Scientist: A phenylalanine on one of the target's helices, just past a loop carrying proline and cysteine, marks this site. The target is a MIP18 family-like domain-containing protein from unclassified Candidatus Bathyarchaeota, and its partner is an 89-residue minibinder.

Target: MITNVKEEETGVLKVEFVPSSPFCPIAFKLATDIKNAAMKVAGVKKALIYCRGHTMEQQINDMTNKEAQ

Starting binder: SNYSLKDIYNAASNVADKYDKIQGPPSKKTAKLMMKEMDKWIKEHPSENLKKAKDKIKEWGEAGDEGKSEKEIDDIALQSMENQIKAFQ

Colleague: That is the target's Phe28, which faces the binder's fourth helix, while the first helix reaches target Ile2, Val5 and Ile34. All structures and binding outcomes here are computed, with no experiment behind them. Each trial is compared with the reference, the best design so far.

Scientist: Binder Ile57, in the third helix, grazes target Met56. Does I57Q strengthen binding?

Colleague: No, predicted binding gets weaker. No reliable pose emerges, and such a faint original contact hardly explains the loss.

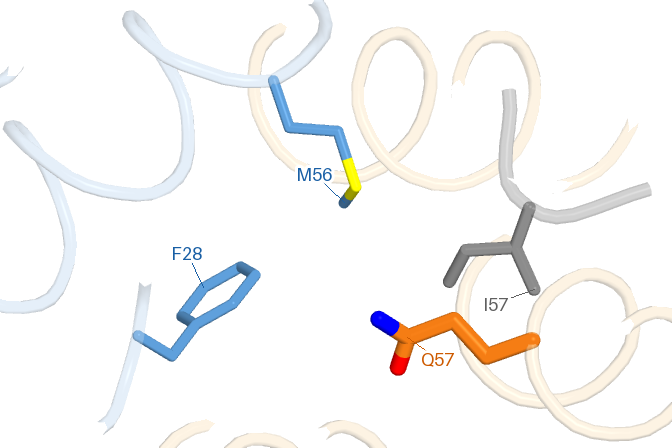
I57Q overlaid on the reference pose near Phe28 and Met56, with the old side chain gray, the new one orange and target residues blue. Here and below, any dashes link polar atoms that lie close in one sampled model; a bond that most other predictions lack is treated as absent in the text.

Scientist: In the fourth helix, Ser80 rests against target Lys29, and Phe88 against target Met63. What is expected of S80K+F88A?

Colleague: Binding is likely impaired, and the pose is uncertain. Lysine may repel Lys29, and alanine offers less hydrophobic surface, but the two effects can't be separated.

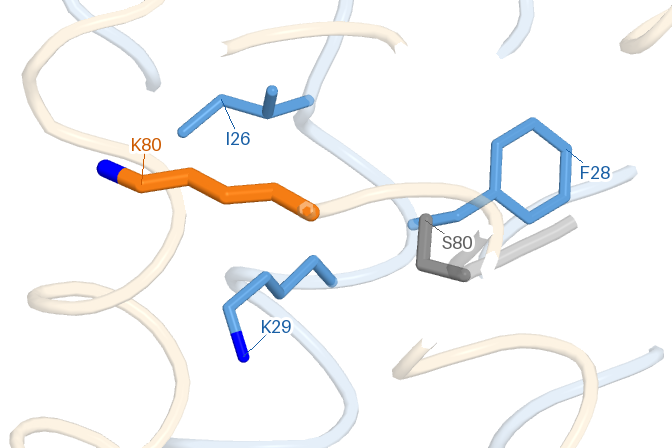
S80K overlaid on the reference pose near target Ile26, Phe28 and Lys29.

Scientist: Ala12, in the first helix, touches target Ile2. Does A12D give better affinity?

Colleague: No, predicted affinity is far poorer, with no dependable pose. Burying a charge against a hydrophobic side chain is probably costly.

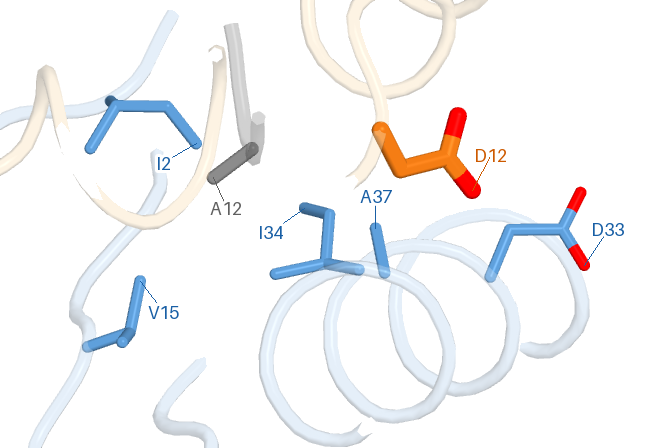
A12D overlaid on the reference pose near target Ile2, Ile34 and Ala37.

Scientist: Ser1, at the binder's tip, brushes target Glu7. Would S1E loosen its grip?

Colleague: No, the modelled grip tightens greatly, and this becomes the reference. Glu1 only skims target Thr10, but the pose shifts. Binder Tyr19 gains a hydrogen bond to target Lys29, and binder Gln23 engages target Ser20 and Cys24, while Ser80 leaves Lys29. The gain seems to reflect that repositioning, which Glu1's own contact doesn't explain.

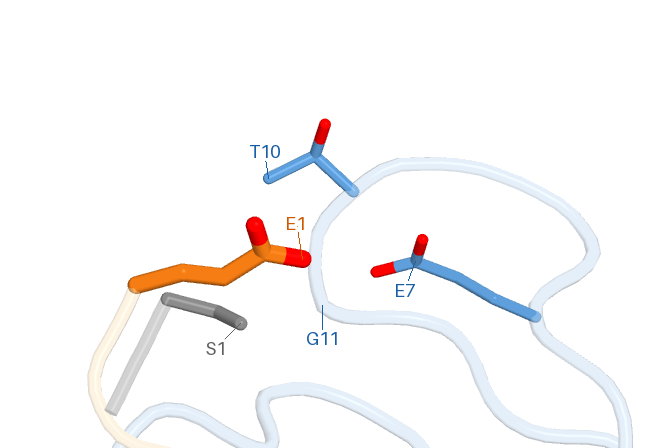
S1E beside target Glu7, Thr10 and Gly11.

Scientist: Gln23, in a loop, now hydrogen-bonds to target Ser20 and leans on Cys24. Ile85, in the fourth helix, meets target Phe28, Gln59 and Met63. True or false: Q23E+I85M costs binding.

Colleague: True, a large loss is predicted, and the binder can't be placed confidently. Either edit could be responsible.

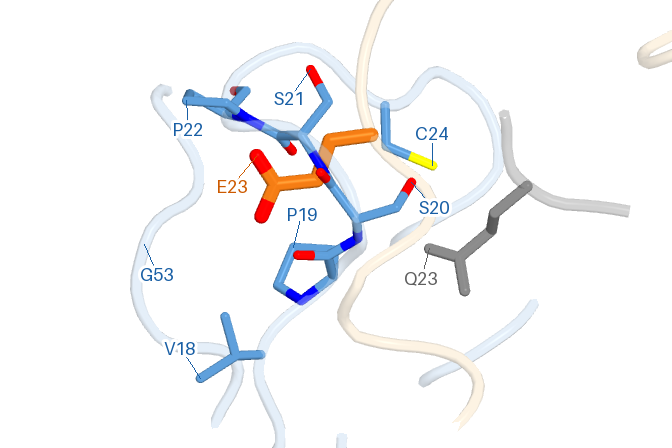
Q23E overlaid on the reference pose near target Pro19, Ser20 and Cys24.

Scientist: Is Q23E alone, at that same Ser20 contact, likely to gain or lose affinity?

Colleague: Likely to lose a great deal, so this edit suffices for a large drop. Glu23 finds no lasting partner, the pose moves, and binder Tyr19 lets go of target Lys29. Glutamate adds charge and can't donate a hydrogen bond as glutamine does, which may matter here.

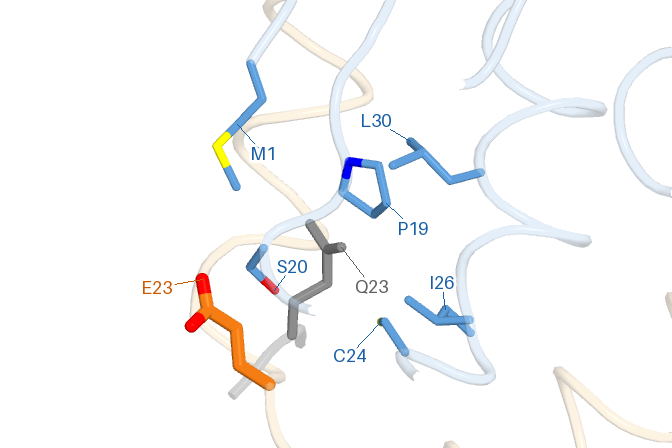
Q23E near target Ser20, Cys24 and Ile26.

Scientist: Does Q23M, again replacing Ser20's partner, strengthen binding?

Colleague: No, computed binding is much weaker, and the pose is unresolved. Methionine is uncharged, so charge can't explain both results. The neutral, polar amide seems to suit this loop.

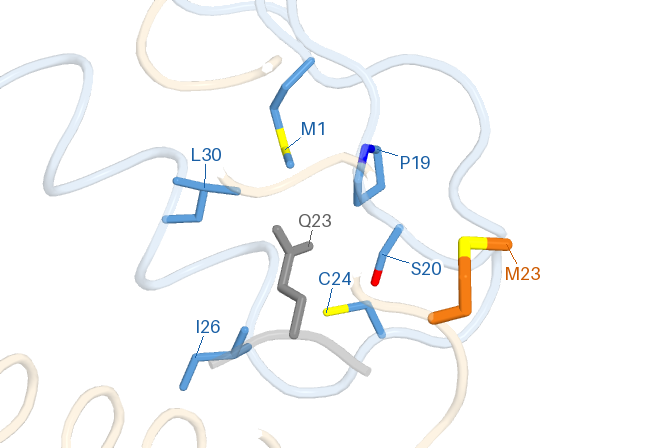
Q23M overlaid on the reference pose near target Ser20, Cys24 and Ile26.

Scientist: Gln84, in the fourth helix, hydrogen-bonds to the backbone of target Pro25. What is the outlook for Q84R?

Colleague: Binding is likely to be severely impaired. With no trustworthy pose, I can only infer that arginine is too long for that backbone contact, or unwelcome near target Lys29.

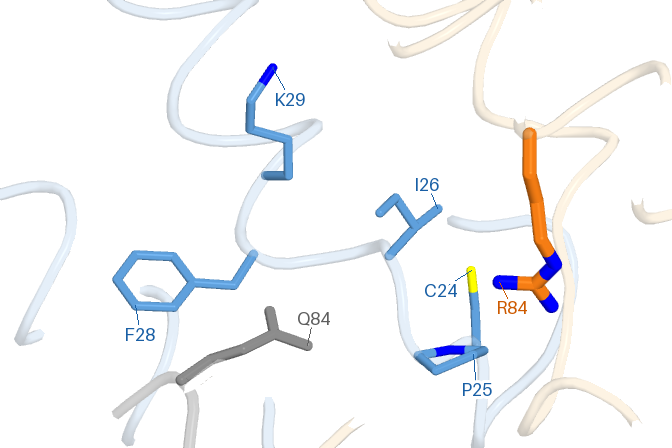
Q84R overlaid on the reference pose near target Pro25, Phe28 and Lys29.

Scientist: Val15, in the first helix, sits against target Asp33 and Ile34. Does V15W improve affinity?

Colleague: No, expected affinity is far poorer, and no clear pose forms. Tryptophan probably overfills the space between the helices.

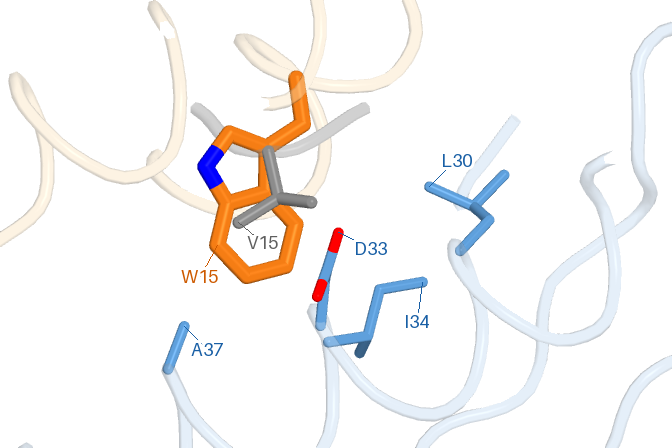
V15W beside target Leu30, Asp33, Ile34 and Ala37.

Scientist: Tyr19 covers target Ile26 and Leu30 and hydrogen-bonds to Lys29 and Asp33. Phe88 contacts target Phe28, and its backbone bonds to Lys66. Would Y19L+F88L lose grip?

Colleague: Yes, the predicted grip loosens sharply. Leu19 keeps only Leu30, and Leu88 only Phe28. Losing tyrosine's ring and hydroxyl plausibly hurts, but this pair doesn't isolate that.

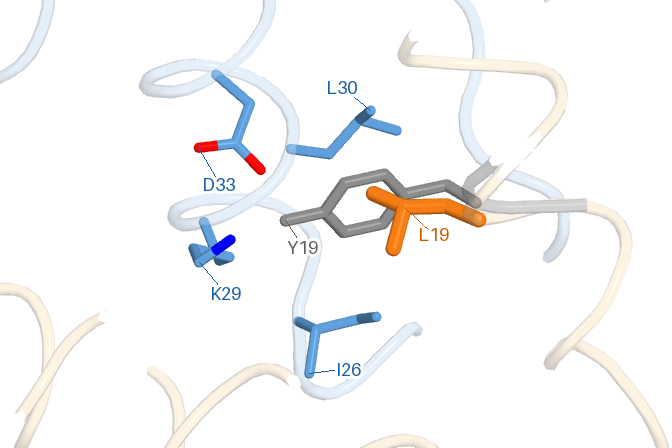
Y19L beside target Ile26, Lys29, Leu30 and Asp33.

Scientist: True or false: F88L alone, changing the ring against target Phe28, costs binding.

Colleague: True, predicted binding falls steeply, leaving no convincing pose. A large aromatic side chain may cover this patch better than leucine or alanine. Since F88L is so damaging alone, Y19L's effect remains unknown.

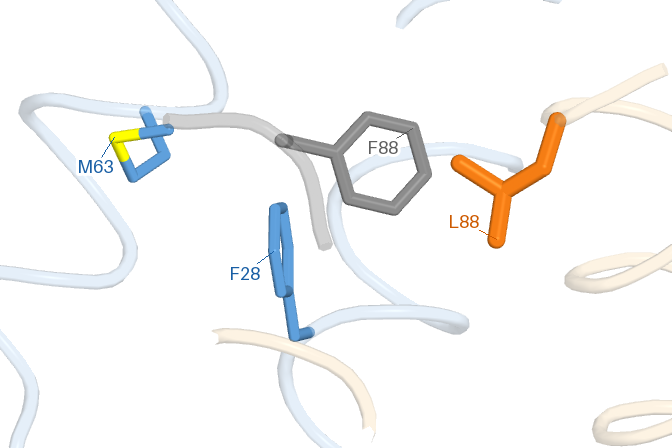
F88L overlaid on the reference pose near target Phe28 and Met63.

Scientist: Glu82, in the fourth helix, lies against target Met56. Should E82W gain or lose affinity?

Colleague: It is likely to lose heavily. Trp82 makes no stable target contact, and the binder shifts, giving up hydrogen bonds to target Lys29 and Ser20. The bulky ring may disturb how the helix sits.

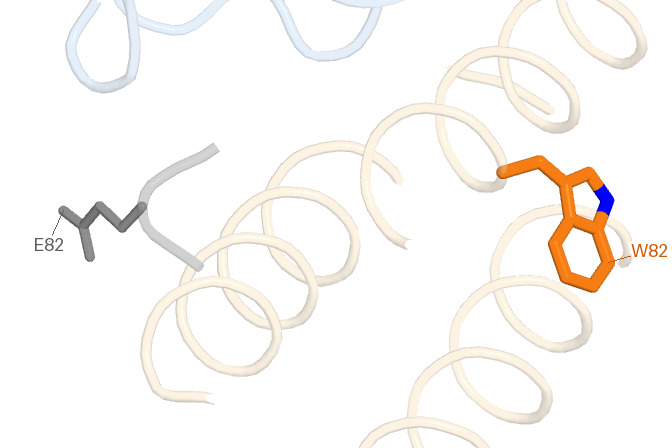
E82W with the old binder overlaid on the new pose and no target residue close enough to draw.

Scientist: Glu1 only skims target Thr10. Does E1I strengthen binding?

Colleague: No, predicted binding stays about the same, so the reference stands. Ile1 has no steady partner. Binder Gln23 loses its contacts with target Cys24 and the Ser20 backbone, while binder Ile57 gains Ile26 and Ser80 bonds to the Pro25 backbone. Apparently neither Glu1's charge nor those particular Gln23 contacts are essential.

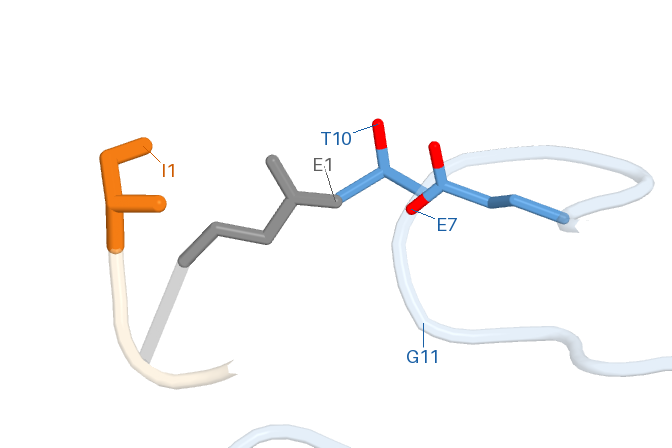
E1I near target Glu7, Thr10 and Gly11.

Scientist: In the fourth helix, Asp74 touches target Phe23, and Leu78 touches both Phe23 and Met56. What do you expect from D74K+L78I?

Colleague: Binding is likely comparable, and neither edit is kept. Lys74 still meets Phe23, while Ile78 only grazes target Thr55 and Met56. This edge may be tolerant, or the edits may offset each other.

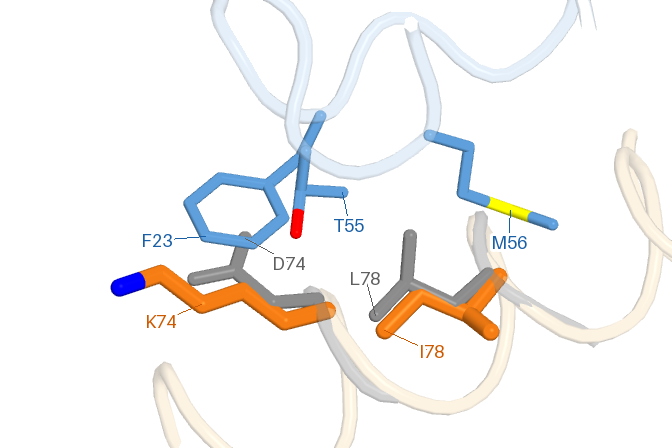
D74K+L78I beside target Phe23, Thr55 and Met56.

Scientist: Back at Val15, against target Asp33 and Ile34, does V15I give better affinity?

Colleague: No, modelled affinity is much poorer, without a reliable pose. Isoleucine adds just one carbon, so together with tryptophan it suggests there is very little room.

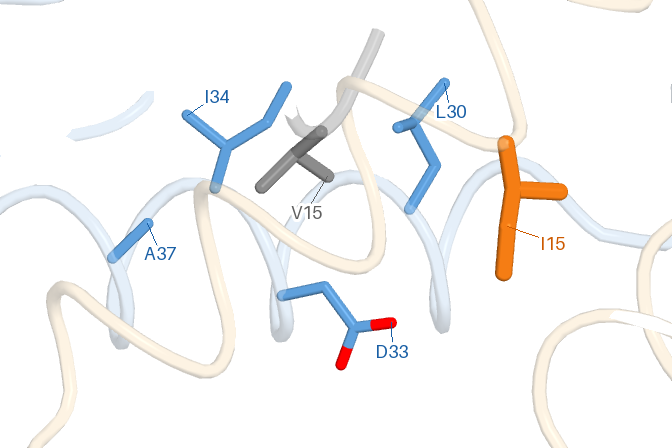
V15I overlaid on the reference pose near target Leu30, Asp33 and Ile34.

Scientist: Glu1 skims target Thr10, and Trp60, in the third helix, rests on target Pro25. Would E1S+W60V loosen the grip?

Colleague: No, the predicted grip tightens, making this the reference. Ser1 brushes target Ala42 and Gly43, and Val60 has no steady target contact. Binder Leu5 gains target Val5, Ile57 gains Ile26, and Ser80 bonds to the Pro25 backbone, while Gln23 loses Cys24 and the Ser20 backbone. Removing the large ring may let the binder settle, though E1I shows similar contacts without a gain. Because E1S restores the original residue, only W60V separates this design from the start.

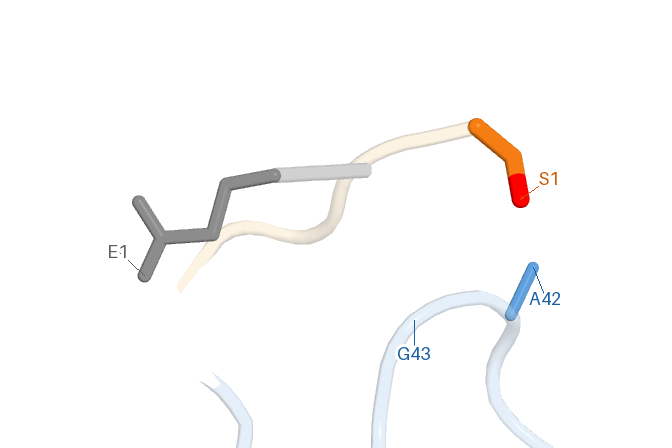
E1S near target Ala42 and Gly43, with the old binder overlaid on the new pose.

Scientist: Ile8, in the first helix, nestles among target Val5, Leu13 and Val41. True or false: I8Y costs binding.

Colleague: True, the computed loss is large. The pose shifts, Tyr8 merely grazes target Pro25, and binder Tyr3 and Leu5 lose contacts too. Tyrosine is probably too big for that hydrophobic pocket.

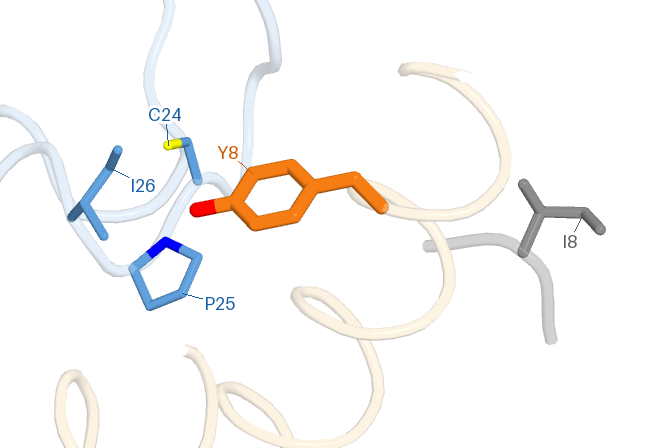
I8Y near target Cys24, Pro25 and Ile26, with the old binder overlaid on the new pose.

Scientist: Leu5, in the first helix, touches target Val5, and Ala77, in the fourth, touches target Pro25. Is L5T+A77F likely to gain or lose affinity?

Colleague: Likely to lose it. Thr5 keeps Val5, and Phe77 spreads over target Phe23, Cys24, Pro25 and His54, but binder Ser80 loses Pro25 and Ile57 loses Ile26. The ring may displace its neighbours, or threonine may pack less well; neither edit is tested alone.

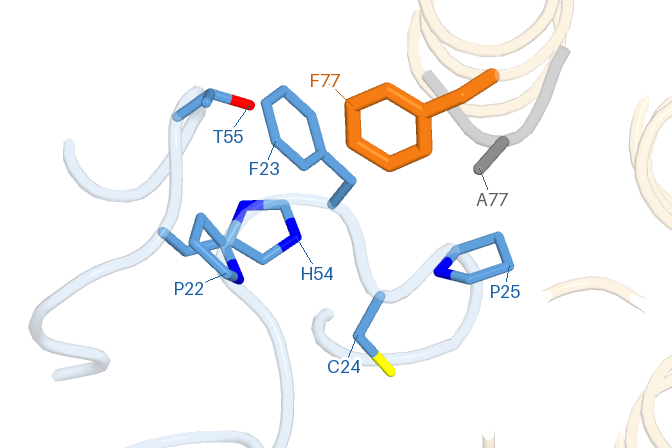
A77F beside target Phe23, Cys24, Pro25 and His54.

Scientist: Which design comes out best overall?

Colleague: The starting binder with W60V alone. It has a confidently modelled interface and is predicted to bind far better than the start.

Final binder: SNYSLKDIYNAASNVADKYDKIQGPPSKKTAKLMMKEMDKWIKEHPSENLKKAKDKIKEVGEAGDEGKSEKEIDDIALQSMENQIKAFQ

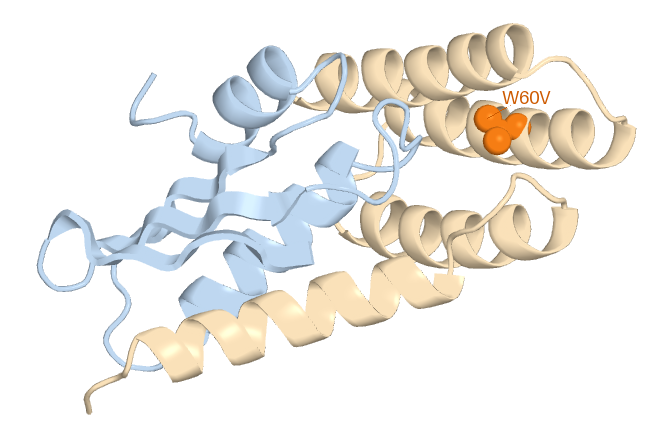
The final complex, with the target pale blue, the binder pale orange and the side chain that differs from the start as orange spheres.

Scientist: So what does this target want from a binder?

Colleague: The predictions favor compact hydrophobic residues along the binder's first helix: Ile8 in the target's Val5, Leu13 and Val41 pocket, Ala12 against Ile2, and Val15 against Ile34. Binder Tyr3 and Tyr19 flank these, combining ring packing with hydrogen bonds to target Glu7 and to Lys29 and Asp33, respectively.

They also favor neutral amides at binder positions 23 and 84, facing target Ser20 and the backbone around Pro25. Binder Met81, Ile85 and aromatic Phe88 surround target Phe28, and valine is preferred to tryptophan at binder position 60. On the binder, avoid extra bulk at 8, 15 and 82, charged replacements at 12, 23 and 84, and loss of the ring at 88.